# Tuning a minibinder against response regulator ArlR

Target, response regulator ArlR from Fusobacteriia: MKVLVVEDDLEIQALINYYFTKEGYKVTVASDGLEGLKYLKKDKHELIILDLMLPNLDGINFTKIVKEMEDEYGTPYIVMLTAKTEVEDVLKGLEIGADDYMKKPFDPRELLLRGKKLLNQQEKNKKIRNRFLDLEIDEDKHLVTNNGEEVELSKKEYDLLLLLVKNKGIVVSREKILDKVWGSNYYSGDRTVDVYISKLREKIPFLTECIKTVKGVGYRLEEKR

Starting minibinder, 63 residues: MSEEELFKKLIEIIKKFKEESKGGDSEENKRIQAVLIKLFIFVLEHTKDRRAARRMFRIILNI

This is the structural model for those sequences.
Amino acid sequence: MKVLVVEDDLEIQALINYYFTKEGYKVTVASDGLEGLKYLKKDKHELIILDLMLPNLDGINFTKIVKEMEDEYGTPYIVMLTAKTEVEDVLKGLEIGADDYMKKPFDPRELLLRGKKLLNQQEKNKKIRNRFLDLEIDEDKHLVTNNGEEVELSKKEYDLLLLLVKNKGIVVSREKILDKVWGSNYYSGDRTVDVYISKLREKIPFLTECIKTVKGVGYRLEEKR
Amino acid sequence: MSEEELFKKLIEIIKKFKEESKGGDSEENKRIQAVLIKLFIFVLEHTKDRRAARRMFRIILNI
Repeated sequence: MKVLVVEDDLEIQALINYYFTKEGYKVTVASDGLEGLKYLKKDKHELIILDLMLPNLDGINFTKIVKEMEDEYGTPYIVMLTAKTEVEDVLKGLEIGADDYMKKPFDPRELLLRGKKLLNQQEKNKKIRNRFLDLEIDEDKHLVTNNGEEVELSKKEYDLLLLLVKNKGIVVSREKILDKVWGSNYYSGDRTVDVYISKLREKIPFLTECIKTVKGVGYRLEEKR
Repeated sequence: MSEEELFKKLIEIIKKFKEESKGGDSEENKRIQAVLIKLFIFVLEHTKDRRAARRMFRIILNI
């Protein structure tokens, strides 16, 4: 699991790097928010330790970007480091998307425990979200199995299936599918989605009964009833 | 003019500005990029076309 530390203070960087590396995490260190965004684009990270007071791109704006651009940066947990102690400042940080905060000065052992707790939750949620009936998706291996047997999917087919499984029971609009699977650089029409839904049904036949077309809106993966 | 056409024009202006600023030191380029990102956040908070705004952001980061 990878941890990104965004902190301009070199002593704090080194302290956090030491404690997390000692526990077996891969730690990336950025001295400002722009560096942090570059590292997140290069590799997804599961946890960010983020100082709010950063040069160039501050922690508040950094968080807004990461939360808006999930396809570029993933969905890491964010722990904010702050000297701000007022309740309203803490609530504002949590409202924009932080998962936890720590006041400066902080105990690095407490920070480590809070980070571990969040990362443990992420692994649990990922395992639950990536299953549907006998279908399992291993994101780390880019591997899909149906009843233990590997299913070969193209990249778009894999990305579409993963999106549906992560949102099982919820309607995913054709627009959201296009945005998440083809990205914002793609001006494909809604028929592209329909073609790929049909391809999934062909390769995984039980999905014919489980992928429901919501006419005029999109698709929903649900158990047959 | 649609928001999509407006974003295309803004992107062209940002690209031209960044090209004319080429050759500056890396700290100046960081400041310019940070200003452009703050502009993106403002646009994002006021637009209904988030897909187009995200395209603008990617261009800002990759130029």

The target site combines nonpolar side chains (L34, L37, L57, I65, M69), polar ones (N56, N61, Y73, S184), acids (D32, E68, D71, E72, E175, D179) and lysines (K41, K64). The binder faces it with helices 2 and 3.

All structures and binding changes here are computed, not measured. Each candidate carries binder mutations and is compared with the parent, the best design so far.

## Candidate 1

Q: What does R54E/F57Y do?

A: Predicted binding stays about level, so the parent is kept. Reversing the charge at 54 removes salt bridges to target E68 and D179. Y57 keeps the phenylalanine's contacts with target I65, M69 and Y73 and adds a hydrogen bond to Y73. Neighboring contacts shift too, and gains may offset losses.

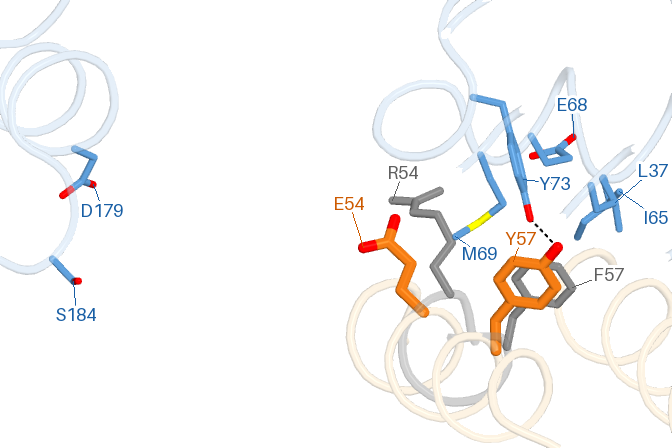
R54E/F57Y near target I65, E68, M69, Y73 and D179, with old side chains gray, new ones orange and target residues blue. Only one of the repeated predictions is pictured each time, with dashes for its possible hydrogen bonds; a bond that most other predictions lack is treated as absent in the text.

## Candidate 2

Q: How does I41N/R54T fare?

A: It underperforms greatly in silico and cannot be placed reliably on the target. In the parent, I41 rests against target N61 and I65, while R54 pairs with target E68 and D179. Since the previous candidate tolerates losing R54, a polar asparagine at a nonpolar contact is the likelier cause, though neither mutation is tested alone.

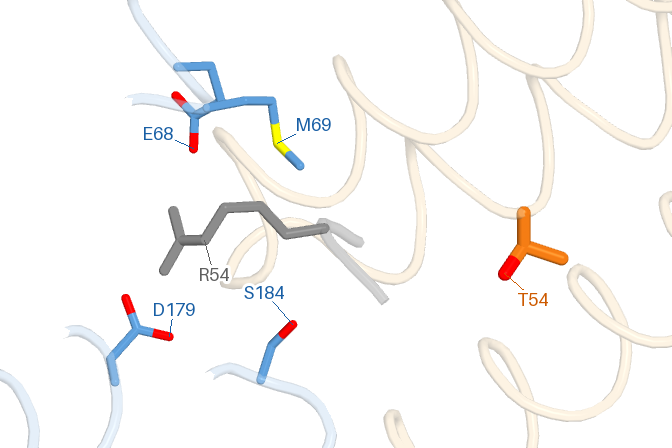
R54T, superimposed on the parent's pose, near target E68, M69 and D179.

## Candidate 3

Q: What follows from E4K/R50G?

A: The pair is predicted to diminish binding, and its pose is uncertain. The parent's E4 has no lasting target contact, whereas R50 forms a salt bridge with target E68. Glycine cannot supply that charge and may also loosen helix 3.

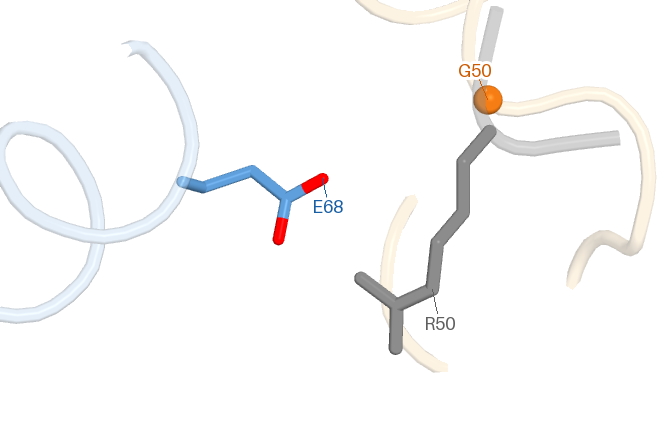
R50G beside target E68.

## Candidate 4

Q: How does I41Y/R55I compare with the parent?

A: It underperforms in silico, with no dependable bound arrangement. Tyrosine may be too bulky for the place I41 occupies against target N61 and I65. Replacing R55, which lies against target S184 in the parent, could also contribute.

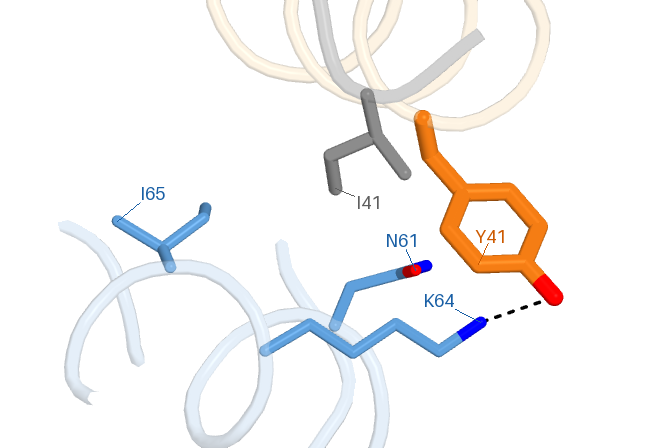
I41Y near target N61, K64 and I65.

## Candidate 5

Q: What happens with E4R/E45A?

A: Computed binding hardly changes, and the parent stays. Position 4 makes no regular target contact with either side chain. Alanine at 45 gives up the salt bridge to target K64, which suggests that this pairing is dispensable, as salt bridges exposed to water often are.

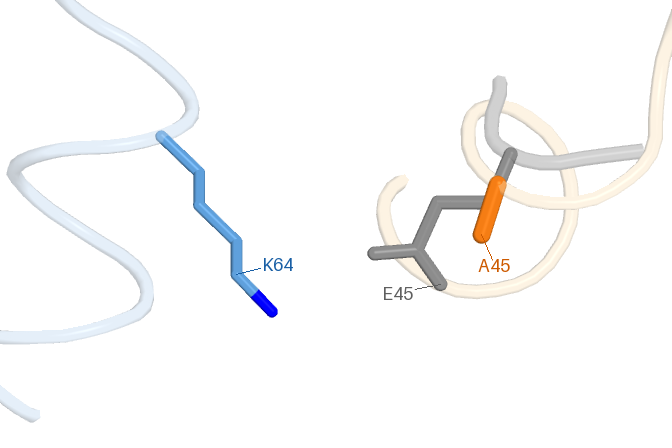
E45A beside target K64.

## Candidate 6

Q: What is the effect of A34L/I41L?

A: It is predicted to boost binding greatly and becomes the parent. Where alanine reaches only target N56, the binder's new L34 also meets the target's own L34. L41 retains the contacts with target N61 and I65, while binder I37 loses touch with I65. Burying more nonpolar surface at 34 is a plausible explanation, but the mutations share the credit.

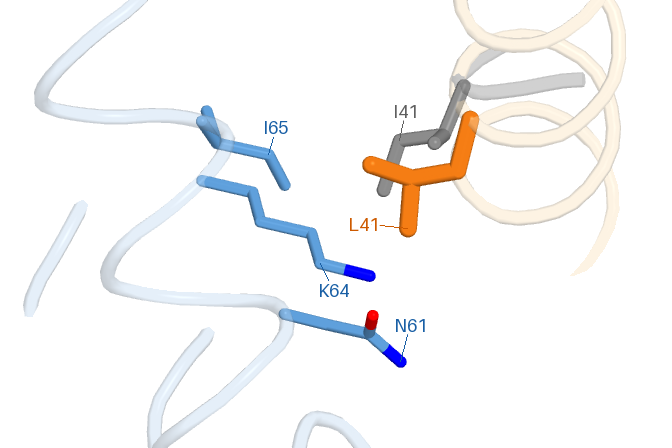
I41L near target N61, K64 and I65.

## Candidate 7

Q: Where does Q33L/L41V lead?

A: It roughly ties in silico and is not carried forward. Leucine at 33 lies against target L34, as glutamine does. V41 preserves the contacts with target N61 and I65, and binder F40 now leans on I65 too. Position 41 appears to accept a smaller aliphatic side chain.

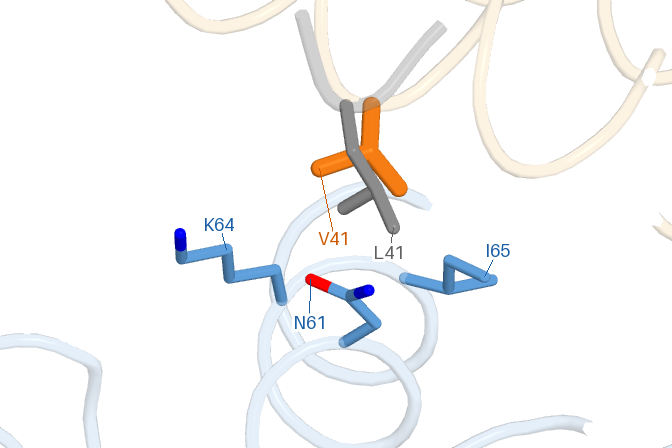
L41V near target N61, K64 and I65.

## Candidate 8

Q: What about K8E/F40W?

A: The prediction is essentially unchanged, so the parent stands. Position 8 does not engage the target before or after. F40 only grazes target I65, E68 and M69, and the larger tryptophan settles against E68 and M69, yet the closer contact brings no evident benefit.

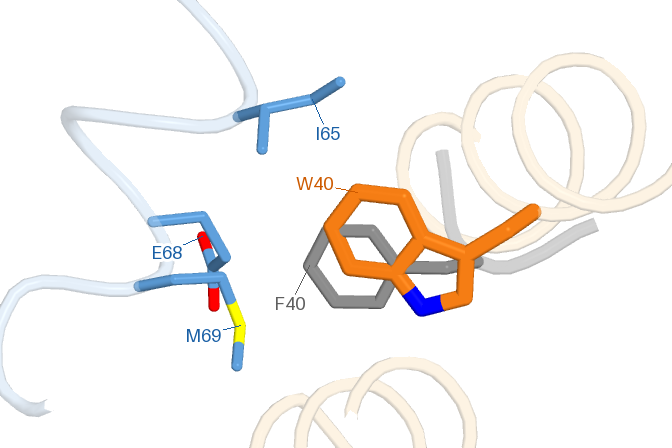
F40W near target I65, E68 and M69.

## Candidate 9

Q: How does the design respond to K9R/L61M?

A: This candidate outperforms the parent in silico and replaces it. Neither residue at 9 holds a target contact. L61 brushes target K41 and Y73, whereas M61 brushes target L34, L37 and Y73. Flexible methionine may suit that nonpolar patch, but such light contacts do not clearly explain the gain.

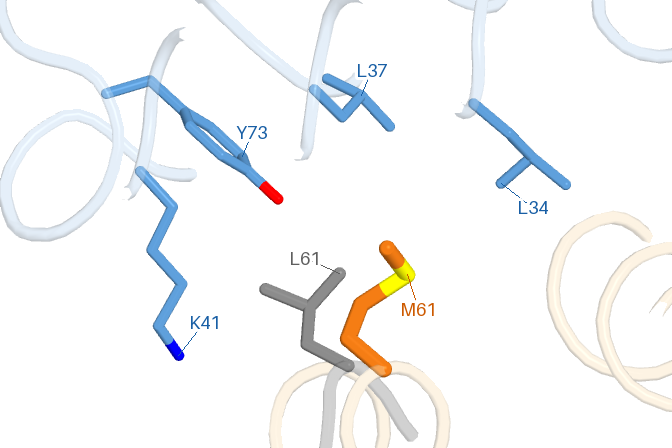
L61M near target L34, L37, K41 and Y73.

## Candidate 10

Q: What comes of F57R/R58K?

A: It is predicted to diminish binding sharply, and no trustworthy pose emerges. The parent's F57 covers target I65, M69 and Y73, while R58 lies along target M69 and forms a salt bridge with E72. Putting a charge on that largely nonpolar surface is probably costly. Lysine at 58 keeps the charge but may not reproduce arginine's fit.

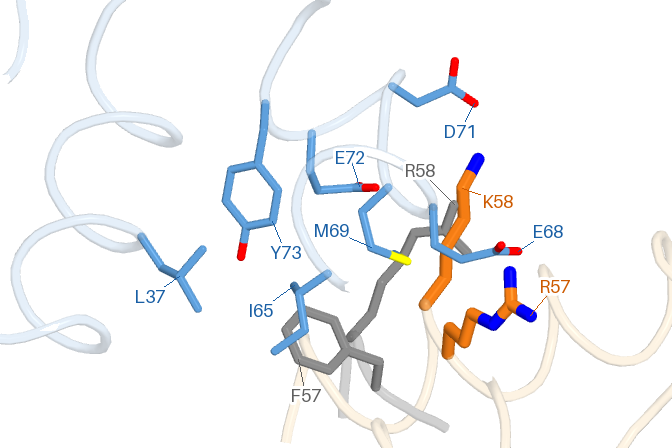
F57R/R58K, superimposed on the parent's pose, near target I65, M69, E72 and Y73.

## Candidate 11

Q: What does H46R/T47V change?

A: The pair is predicted to boost binding, and both mutations join the parent. Position 46 ends helix 2 and position 47 sits in the following loop. Neither touches the target consistently before or after, so contacts leave the gain unexplained. An effect on the binder's own fold or charge is possible.

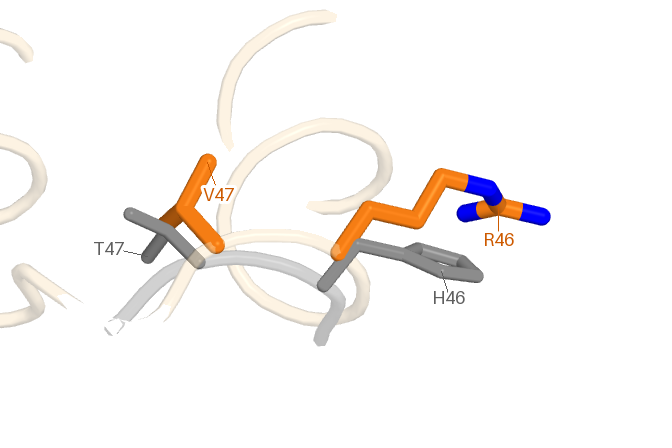
H46R/T47V, with the old binder superimposed on the new pose and no target residue close enough to draw.

## Candidate 12

Q: How does K30R/I59V perform?

A: In silico, it underperforms the parent. R30, on helix 2, keeps lysine's salt bridge to target D32 and its contact with target L34, and position 59 stays out of contact. Farther away, binder M61 settles against target L34 while binder I63 loses target K41 and E72. That shift at the binder's tail may account for the decline.

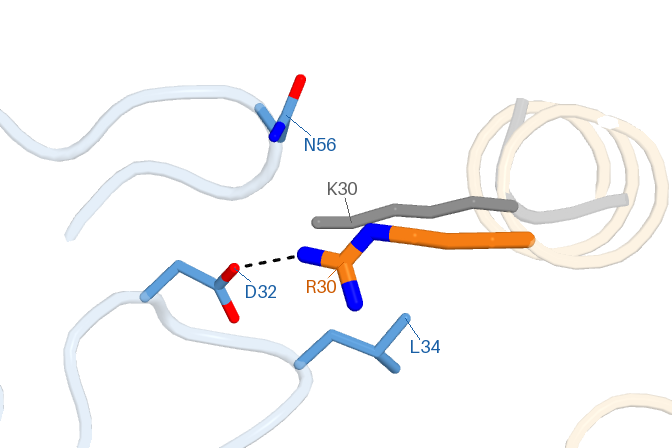
K30R near target D32, L34 and N56.

## Candidate 13

Q: And K30R/K38Y?

A: This combination is predicted to diminish binding. R30 still meets target L34 but lacks the salt bridge to D32. Unlike K38, Y38 reaches the target, hydrogen bonding to the N56 backbone and resting on L57. Binder M61 again gains target L34 as I63 loses K41 and E72, and the losses seem to outweigh the additions.

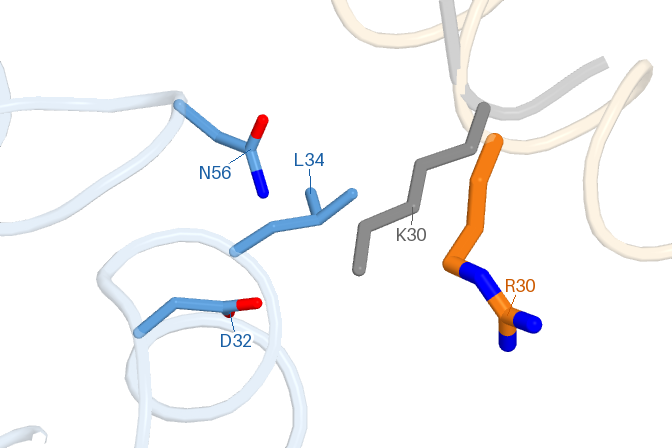
K30R alongside target D32, L34 and N56.

## Candidate 14

Q: What is the result of D25S/K38Y?

A: Modelled binding is about the same, and the parent is retained. Loop position 25 forms no lasting target contact either way. Y38 adds a hydrogen bond to the target's N56 backbone and contacts with L57 and N61, without net benefit. This points toward K30R as the liability in the previous candidate.

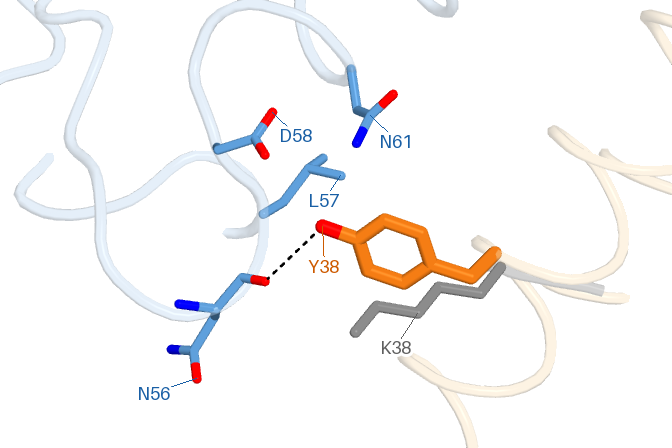
K38Y near target N56, L57, D58 and N61.

## Candidate 15

Q: How does K30R/A52G turn out?

A: It underperforms in silico. R30 retains the contacts with target D32 and L34, and position 52 remains off the interface. Binder M61 gains target L34, but R51 loses its salt bridge to target D179 and I63 parts from target E72. Glycine may destabilize helix 3. Every K30R candidate also loses I63's contact with E72, which casts suspicion on the arginine, although it is never tested alone.

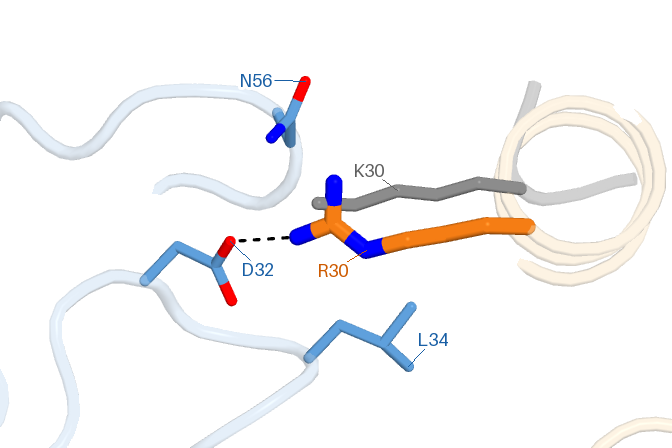
K30R with target D32, L34 and N56.

## The resulting design

Candidate 11 is the best overall. It carries K9R/A34L/I41L/H46R/T47V/L61M and far outperforms the starting design in silico, with a confidently predicted interface.

Final sequence: MSEEELFKRLIEIIKKFKEESKGGDSEENKRIQLVLIKLFLFVLERVKDRRAARRMFRIIMNI

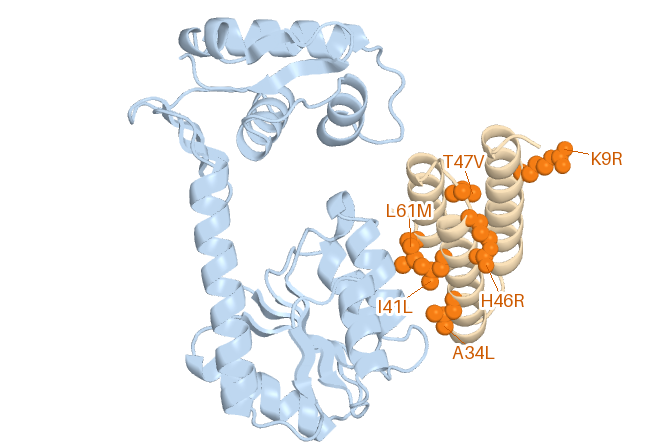
The whole final complex, with the target pale blue, the binder pale orange and side chains that differ from the start as orange spheres.

## What this target wants from a binder

The predictions favor a nonpolar center on binder helices 2 and 3. That means leucine at 34 against target L34 and N56, an aliphatic residue such as leucine or valine at 41 against target N61 and I65, and an aromatic ring at 57 over target I65, M69 and Y73.

Around this center, the favored design offers positive charges to the target's acids: K30 to D32, R50 to E68, R51 to E175 and D179, R54 to E68 and D179, and R58 to E72. Not every salt bridge seems essential, since those of binder R54 and E45 can be lost without net predicted cost in some combinations. K9R/L61M and H46R/T47V help as pairs, for reasons the contacts leave open.

The predictions argue against asparagine or tyrosine at 41, arginine at 30 or 57, and glycine in helix 3, though each warning rests on paired mutations. Extra contact alone is not enough: candidates with tryptophan at 40 or tyrosine at 38 make new contacts with no predicted gain in binding.